Biochemist: The target is a Bacteroides toxin of the type II toxin-antitoxin RelE/ParE family: MGIIWDYEALDDLEDILCYIEVQFSMKEARLFRQQIVHVTRNLCEFPFLGKVEPLLEDFKEMELRSIPVDRLCKLIYAVMNDNVFIIALWDTRRNPKTLEQESKGRLR

The starting nanobody, numbered sequentially, is: QVQLQESGGGLVQAGDSLRLSCAASGRTDSLNAMGWFRQAPGKEREFVAGIDLDLDAPHYADFVKGRFTISRDNVKNTVYLQMNSLKPEDTAVYYCAAKTRFRRGRPEENYEYWGQGTQVTVSS

Co-folded model of the target and the binder:
């Protein structure tokens, strides 16, 4: 099973990494990036490890799942055609409604 | 402190394929991403494809439309651009680029290291 990153999800990751680099260090940012690598590899073996995301349950075009990564974010993904599609990384400090609207907008 | 060496350019016919290579040397353990840009005569340099070196996550400009594939050799700091179904519009100098920092902005603003470029010419 493969991993496919939406460009905007990579952009989300860059934002989080920039935040960590500024607030803590490049070392901490690289460690977080390695956590993302580990989580996404686990999803290749166990694609249903994340739960159905409650804020996105009404999106009927596909089943959207989430899995937490550290205290800083949730990774939003879908399983389709034997691939894990990474849709977004939600900064858990942001407004849930804004994150919901942005994520649904990427899927149209 | 990072040097980039492109190879694989040339003259081909429309519909042909070509594979570009870029080898990184020097202090490569700090690189976060590598990618490809191109510049056609009279045009500004534009992003083609990039790859995150830890995630192995490729990203493509819209005009690529599945014709090009970026990949890398995990043992060497080398990235490749496989270009299929080439069109005369793909004629350009192709540049390899690399970055070490996490920044938001246009792709060309985020890349710190650049190769010398390799010419790709696609005739009709």
């Amino acid at each position: 099973m493969g991993i496919i990153w939406d460009y905007e999800a990579l952009d989300d990751l860059e934002d989080i990494l920039c935040y960590i680099e500024v607030q803590f260090s490049m070392k901490e940012a690289r460690l977080f990036r390695q956590q993302i690598v580990h989580v996404t590899r686990n999803l290749c073996e166990f694609p249903f490890l994340g739960k159905v995301e409650p804020l996105l349950e009404d999106f009927k075009e596909m089943e959207l799942r989430s899995i937490p990564v550290d205290r800083l974010c949730k990774l939003i993904y879908a399983v389709m055609n034997d691939n894990v599609f990474i849709i977004a990384l939600w900064d858990t400090r942001r407004n849930p409604k804004t994150l919901e609207q942005e994520s649904k907008g990427r899927l149209r | 402190q990072v040097q980039l060496q492109e190879s694989g350019g040339g003259l081909v016919q429309a519909g042909d394929s070509l594979r570009l290579s870029c080898a990184a040397s020097g202090r490569t353990d700090s690189l976060n991403a590598m990618g490809w840009f191109r510049q056609a005569p009279g045009k500004e340099r534009e992003f083609v494809a990039g790859i995150d070196l830890d995630l192995d996550a490729p990203h493509y400009a819209d005009f690529v439309k599945g014709r090009f594939t970026i990949s890398r050799d995990n043992v060497k700091n080398t990235v490749y651009l496989q270009m299929n179904s080439l069109k005369p519009e793909d004629t350009a100098v192709y540049y390899c680029a690399a970055k070490t920092r996490f920044r938001r902005g246009r792709p060309e603003e985020n890349y710190e290291y650049w190769g010398q470029g390799t010419q790709v010419t696609v005739s009709s």

How does it sit?

Structural biologist: Every structure and outcome here is computed, not measured. The nanobody lies across target helices. Its CDR1 hydrogen-bonds to target Arg30 and Arg33, while CDR2 pairs acids with Arg33 and covers the hydrophobic Trp5, Leu10 and Val37. CDR3 reaches target Glu14 and Glu21 and sets its own Phe102 against target Leu17, Met26 and Ala29.

Biochemist: Take Asp54→Ala/Asp56→Glu in CDR2. Asp54 salt-bridges target Arg33 and hydrogen-bonds to target Gln34; Asp56 has no lasting contact. Does the mutant hold the target more firmly?

Structural biologist: Yes, more firmly in the prediction, so it becomes the baseline. Ala54 rests against target Arg33, Glu56 stays free, and binder Asp29 gains a backbone hydrogen bond to target Arg30. Binder Asp52 already pairs with that Arg33, so another acid may be unnecessary, though neither mutation is isolated.

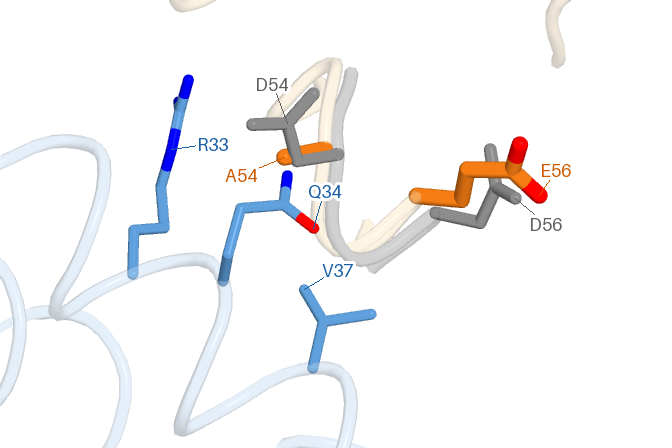
Asp54→Ala/Asp56→Glu by target Arg33, Gln34 and Val37, with old side chains gray, new ones orange and target residues blue. Here and below, any dashes link polar atoms that lie close in one sampled model; a bond that most other predictions lack is treated as absent in the text.

Biochemist: In CDR1, Asp29 has that backbone bond, and Asn32 hydrogen-bonds to target Arg30 and Arg33. Is Asp29→Lys/Asn32→Leu an upgrade?

Structural biologist: No, a predicted downgrade. Lys29 only grazes target Arg30. Leu32 meets target Met26 and Arg33 but cannot make side-chain hydrogen bonds. That loss, or added positive charge near arginines, could be responsible.

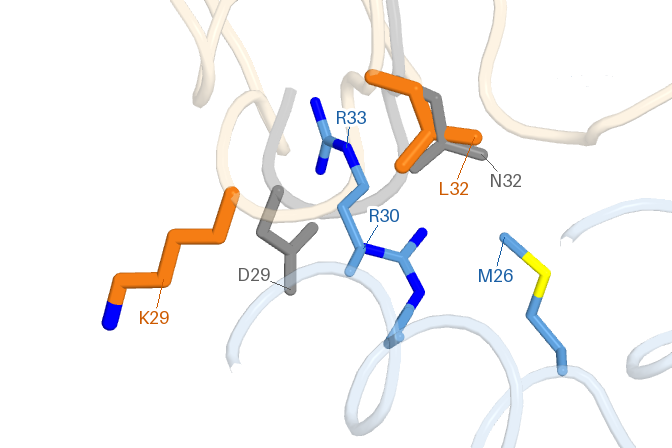
Asn32→Leu/Asp29→Lys with target Met26, Arg30 and Arg33.

Biochemist: What's the binding verdict on Asn32→Gly/Ala54→Val? Both original residues touch target Arg33.

Structural biologist: Unfavorable: much weaker predicted binding, with no reliable placement to inspect. Glycine removes the hydrogen-bonding amide and may loosen CDR1, but this pair alone cannot assign blame.

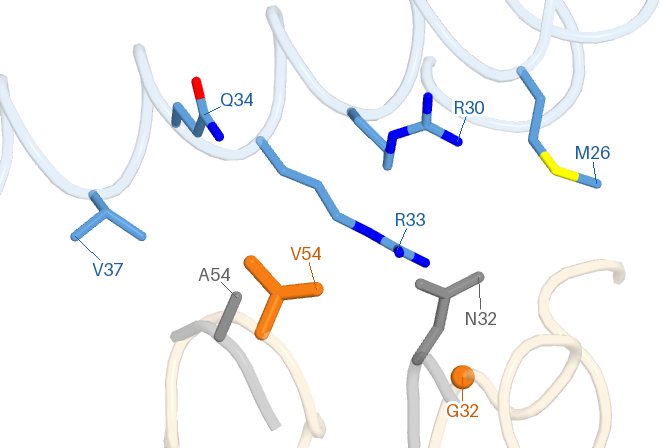
Asn32→Gly/Ala54→Val with target Arg30, Arg33 and Val37.

Biochemist: Ala54 leans on target Arg33, and CDR3's Arg101 brushes target Glu21 and Met26. I'm curious whether Ala54→Tyr/Arg101→Tyr tightens the grip.

Structural biologist: No, the modelled grip is far weaker and the pose uncertain. A ring may crowd position 54, or the charge at 101 may be missed.

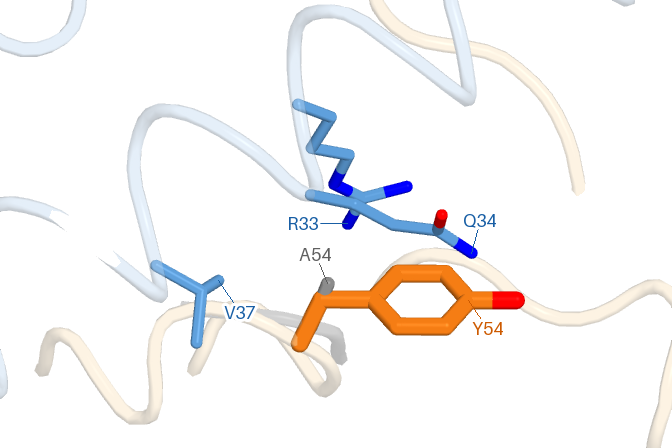
Ala54→Tyr near target Arg33, Gln34 and Val37.

Biochemist: Gly105 in CDR3 makes no persistent contact. Is Gly105→Ile an upgrade?

Structural biologist: Yes, a computed upgrade, and it joins the baseline. Ile105 makes none either, so contacts don't explain it. A branched side chain may restrict the loop to useful shapes.

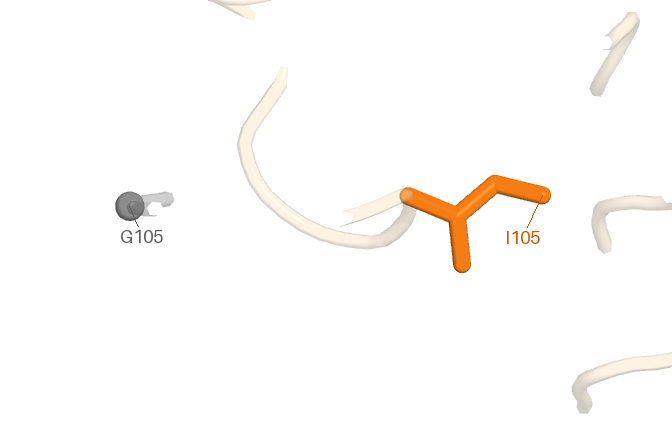
Gly105→Ile, the old binder laid onto the new pose, with no target residue close enough to draw.

Biochemist: Asp52 salt-bridges target Arg33 but sits near the like charge of target Glu14; CDR3's Glu112 has no regular partner. What's the verdict on Asp52→Tyr/Glu112→Asp?

Structural biologist: Unfavorable: far weaker predicted binding, without a trustworthy pose. Tyrosine gives up the salt bridge, and the shorter acid might disturb CDR3, but I can't separate them here.

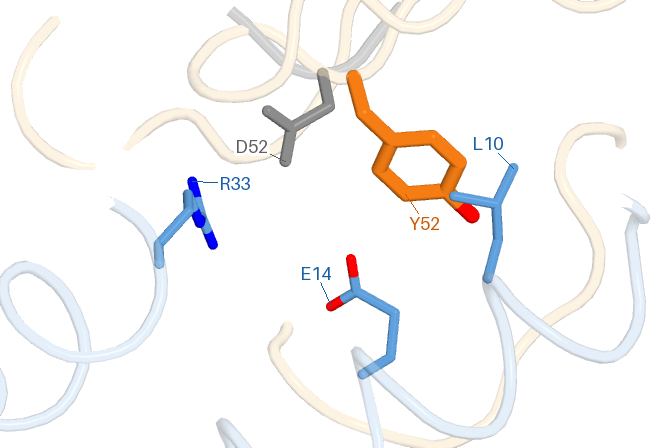
Asp52→Tyr with target Leu10, Glu14 and Arg33.

Biochemist: Asp29 bonds through its backbone to target Arg30, and Leu55 nestles against target Trp5, Leu13 and Val37. Does Asp29→Tyr/Leu55→Met bind more firmly than the baseline?

Structural biologist: No, much less firmly in the model. Met55 keeps those partners and adds target Ile36, while Tyr29 hardly reaches target Arg30. The lost bond or methionine's greater flexibility may contribute, though neither clearly explains so large a drop.

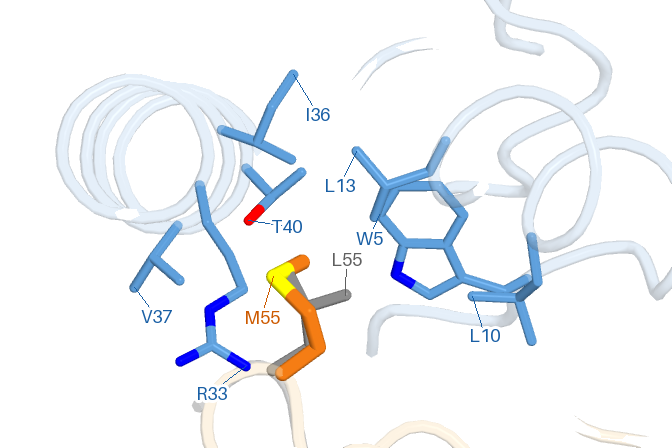
Leu55→Met among target Trp5, Leu13, Ile36 and Val37.

Biochemist: Is Asp52→Phe/Arg104→Gln an upgrade? Asp52 pairs with target Arg33, and CDR3's Arg104 with target Asp11 and Asp15.

Structural biologist: No, a large predicted downgrade. The nanobody shifts, neither new residue finds a stable partner, and CDR1 loses backbone bonds to target Arg30 and Arg33. Removing salt bridges from both loops plausibly unmoors it.

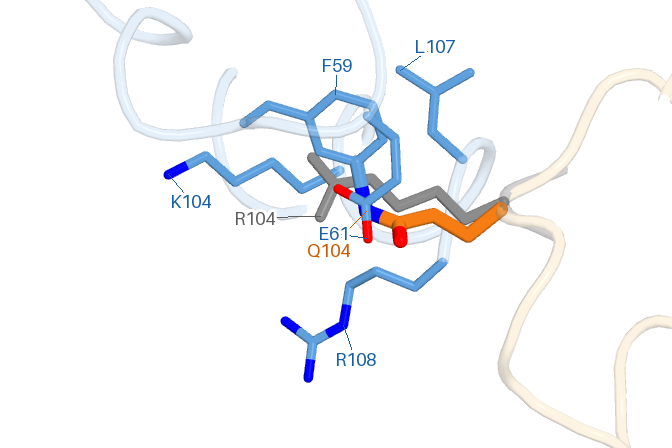
Arg104→Gln, the old binder laid onto the new pose, with target Phe59, Glu61 and Arg108.

Biochemist: And the verdict on Arg101→Lys/Arg104→Tyr? In this baseline Arg101 salt-bridges target Glu21, while Arg104 holds target Asp11 and Asp15.

Structural biologist: Unfavorable: much weaker computed binding. Lys101 lies against target Met26 instead. Tyr104 touches target Glu14 and hydrogen-bonds to Asp15, but both positions lose their salt bridges. This acidic stretch seems to prefer charged partners.

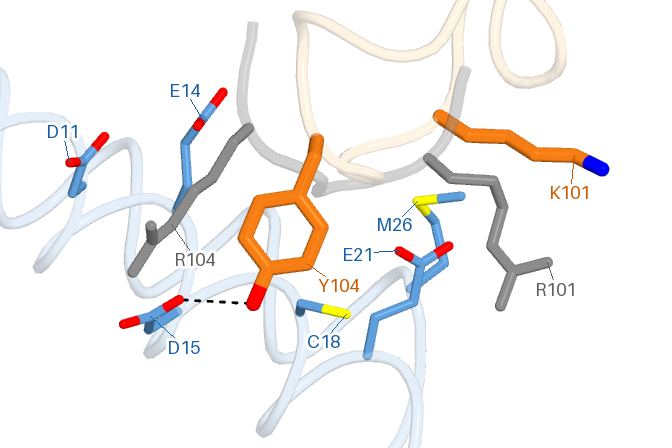
Arg104→Tyr/Arg101→Lys with target Asp11, Asp15, Glu21 and Met26.

Biochemist: Phe102 sits among target Leu17, Glu21, Met26, Ala29, Arg30 and Arg33; Arg106 touches target Tyr7. Would Phe102→Trp/Arg106→Lys leave the target more firmly bound?

Structural biologist: No, far less firmly, the model says. Trp102 occupies the same site and reaches target Cys18, but Lys106 lets go, and binder Ala54 and His59 lose contacts. The larger ring may pry CDR2 away, or the arginine may matter.

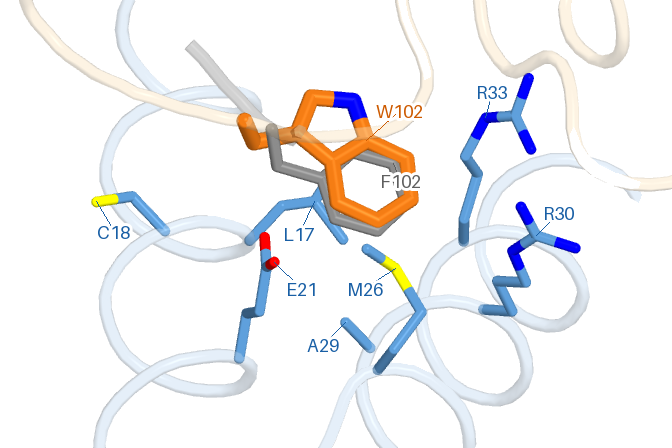
Phe102→Trp among target Leu17, Cys18, Met26 and Ala29.

Biochemist: Ala57 touches target Trp5 and Leu10. Arg103 touches target Cys18 and makes a backbone bond to target Glu14. Is Ala57→Val/Arg103→Tyr an upgrade?

Structural biologist: No, a modelled downgrade. Val57 keeps its partners, and Tyr103 keeps target Cys18 but loses the bond. Binder Leu55 also leaves target Trp5, perhaps crowded by valine. A new salt bridge from binder Arg104 to target Glu14 apparently cannot compensate.

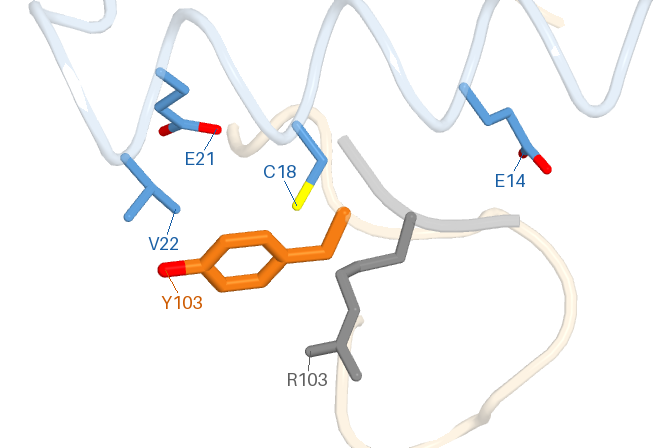
Arg103→Tyr near target Glu14, Cys18 and Glu21.

Biochemist: What's the verdict on Asp52→Tyr alone, replacing the acid between target Arg33 and Glu14?

Structural biologist: Unfavorable: weaker predicted binding, though less severe than with Glu112→Asp. Tyr52 lies against target Leu10 and Glu14, and binder Asn32 gains a hydrogen bond to that glutamate. The repulsion goes, but so do the salt bridge and some CDR1 backbone bonds, which seem to count for more here.

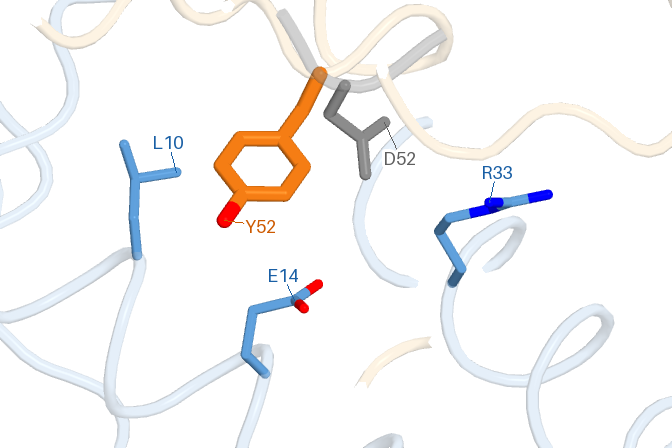
Asp52→Tyr with target Leu10, Glu14 and Arg33.

Biochemist: Ser30 makes a backbone bond to target Arg30, and Leu55 covers target Trp5, Leu13 and Val37. Does Ser30→Arg/Leu55→Asn give a firmer hold?

Structural biologist: No, a far weaker predicted hold, and no dependable pose. Either could hurt: asparagine suits a hydrophobic patch poorly, and the new arginine may repel the target's.

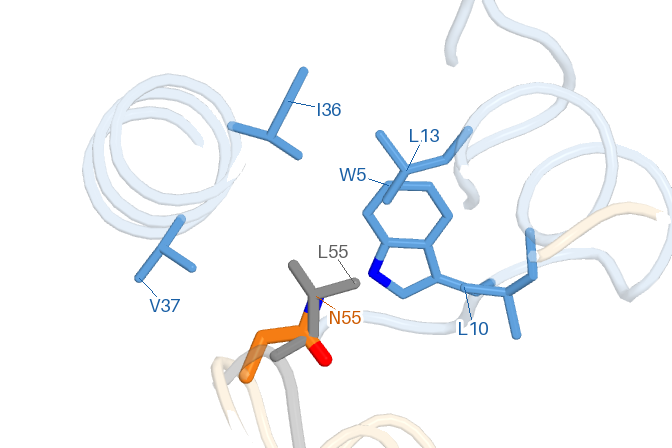
Leu55→Asn laid onto the earlier pose, with target Trp5, Leu13 and Val37.

Biochemist: Is Asp29→Glu/Leu55→Tyr an upgrade? Again, Asp29 bonds to target Arg30 and Leu55 fills that hydrophobic patch.

Structural biologist: No, a steep computed downgrade. The binder moves, both new residues lack consistent contacts, and CDR3 loses its bonds to target Glu14. Tyrosine may be too bulky there, although the longer acid could share the blame.

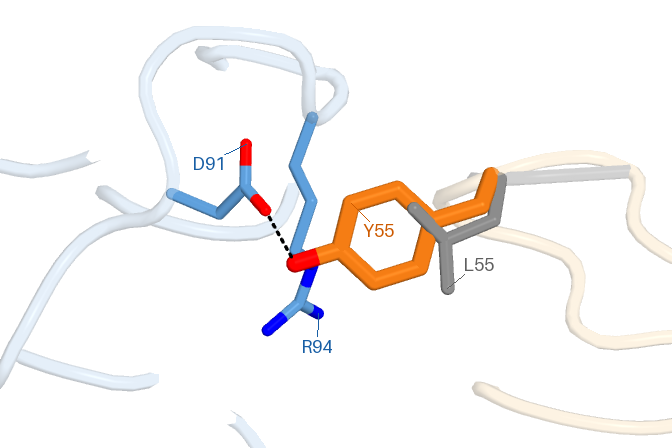
Leu55→Tyr, the old binder laid onto the new pose, with target Asp91 and Arg94.

Biochemist: What's the verdict on Asp52→Tyr/Pro107→Asn? Asp52 still lies between target Arg33 and Glu14, and CDR3's Pro107 has no sustained contact.

Structural biologist: Favorable: stronger predicted binding, making this the baseline. Tyr52 meets target Leu10 and now hydrogen-bonds to target Glu14, as does binder Asn32. Asn107 stays free, but its neighbor Arg106 gains a salt bridge to target Asp11. Since tyrosine alone loses ground, Pro107→Asn makes the difference in this pairing, perhaps by letting CDR3 resettle. Its effect without tyrosine is unknown.

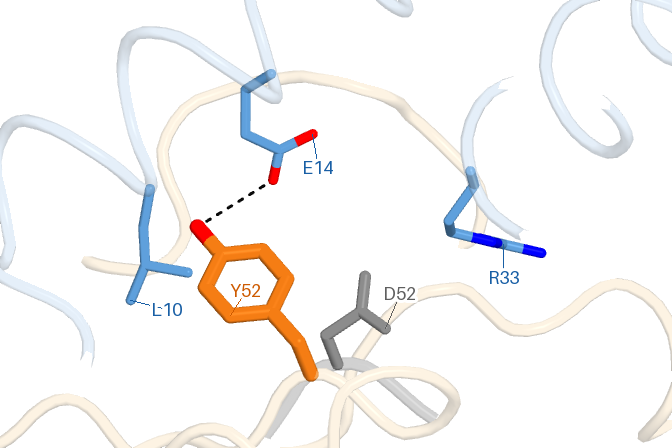
Asp52→Tyr with target Leu10, Glu14 and Arg33.

Biochemist: Ala54 still rests against target Arg33. Does Ala54→Val alone leave the target more firmly bound?

Structural biologist: No, about as firmly in the prediction, so alanine stays. Val54 keeps that contact; binder Phe102 gains one with target Glu14 while Tyr52 loses its hydrogen bond. This tolerance points toward Gly32 as the earlier pair's problem, though the baseline has changed.

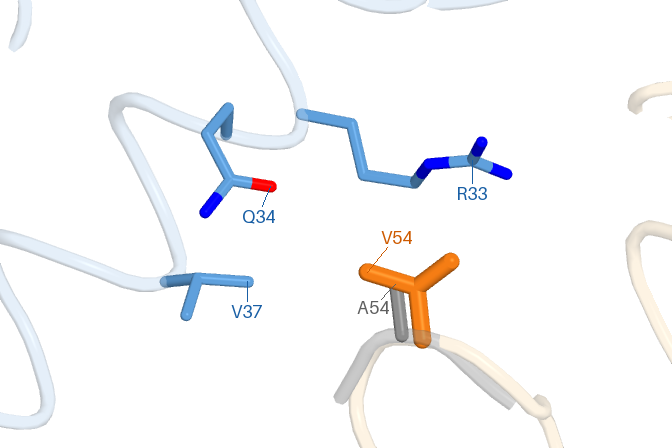
Ala54→Val near target Arg33, Gln34 and Val37.

Biochemist: Phe102 now contacts target Leu17, Cys18, Glu21, Met26 and Ala29, and Asn107 has no fixed partner. Is Phe102→Ser/Asn107→Pro an upgrade?

Structural biologist: No, a large predicted downgrade, with no convincing placement. Serine presumably leaves the hydrophobic site empty, but restoring proline also undoes a helpful mutation.

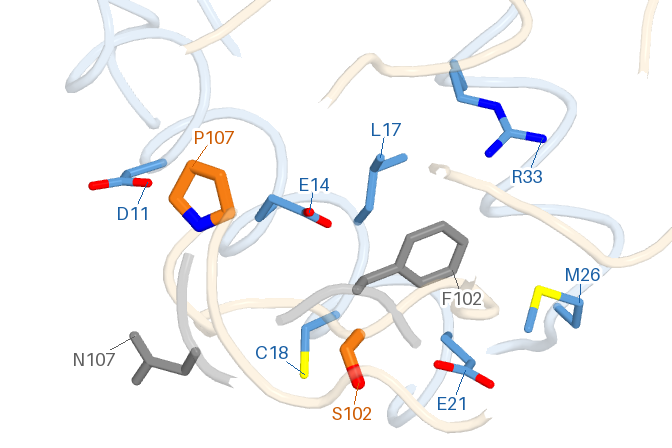
Phe102→Ser/Asn107→Pro laid onto the earlier pose, with target Asp11, Leu17 and Met26.

Biochemist: Ser30 just skims target Arg30, and CDR2's His59 touches target Tyr7. What's the verdict on Ser30→Gln/His59→Phe?

Structural biologist: Indifferent: no real change in predicted binding, so the baseline stands. Gln30 lies along target Arg30, and Phe59 keeps the contact with target Tyr7, where either ring seems to serve.

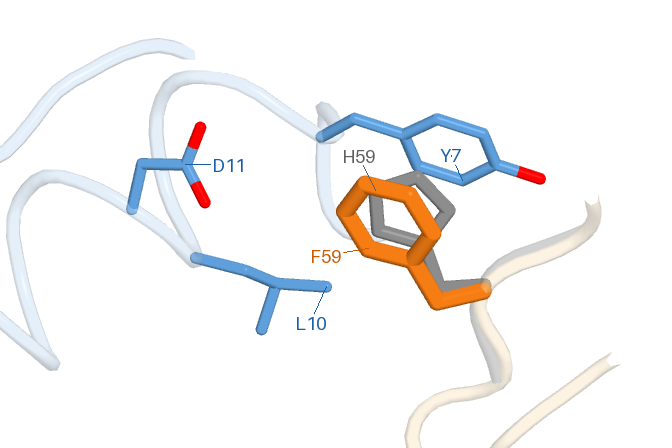
His59→Phe with target Tyr7, Leu10 and Asp11.

Biochemist: Which design comes out best?

Structural biologist: The one carrying Asp52→Tyr/Asp54→Ala/Asp56→Glu/Gly105→Ile/Pro107→Asn, predicted to bind far better than the start, with a confidently modelled interface: QVQLQESGGGLVQAGDSLRLSCAASGRTDSLNAMGWFRQAPGKEREFVAGIYLALEAPHYADFVKGRFTISRDNVKNTVYLQMNSLKPEDTAVYYCAAKTRFRRIRNEENYEYWGQGTQVTVSS

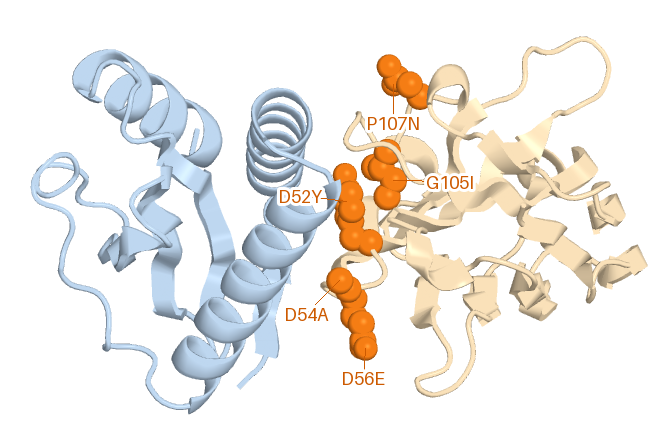
The final complex, target pale blue and binder pale orange, with side chains that differ from the start as orange spheres.

Biochemist: So what does this target want from a binder?

Structural biologist: The predictions favor well-fitted hydrophobic groups alongside positive charges. Binder Phe102 covers the site around target Leu17 and Met26, Leu55 and Ala57 cover the one around target Trp5, and a ring at 59 meets target Tyr7. Binder Lys99, Arg104 and Arg106 pair with target Glu14, Asp11 and Asp15. Asn32 hydrogen-bonds to target Glu14 and Arg33, with a small nonpolar residue at 54 beside that arginine. Tyr52 pays off only alongside Asn107, and Ile105 helps without steady contact, so loop shape probably matters too.

The predictions argue against removing binder Asn32's amide or Arg104's charge, and against bulkier or polar replacements at 55 and 102. Those warnings come from paired mutations, so each is an inference.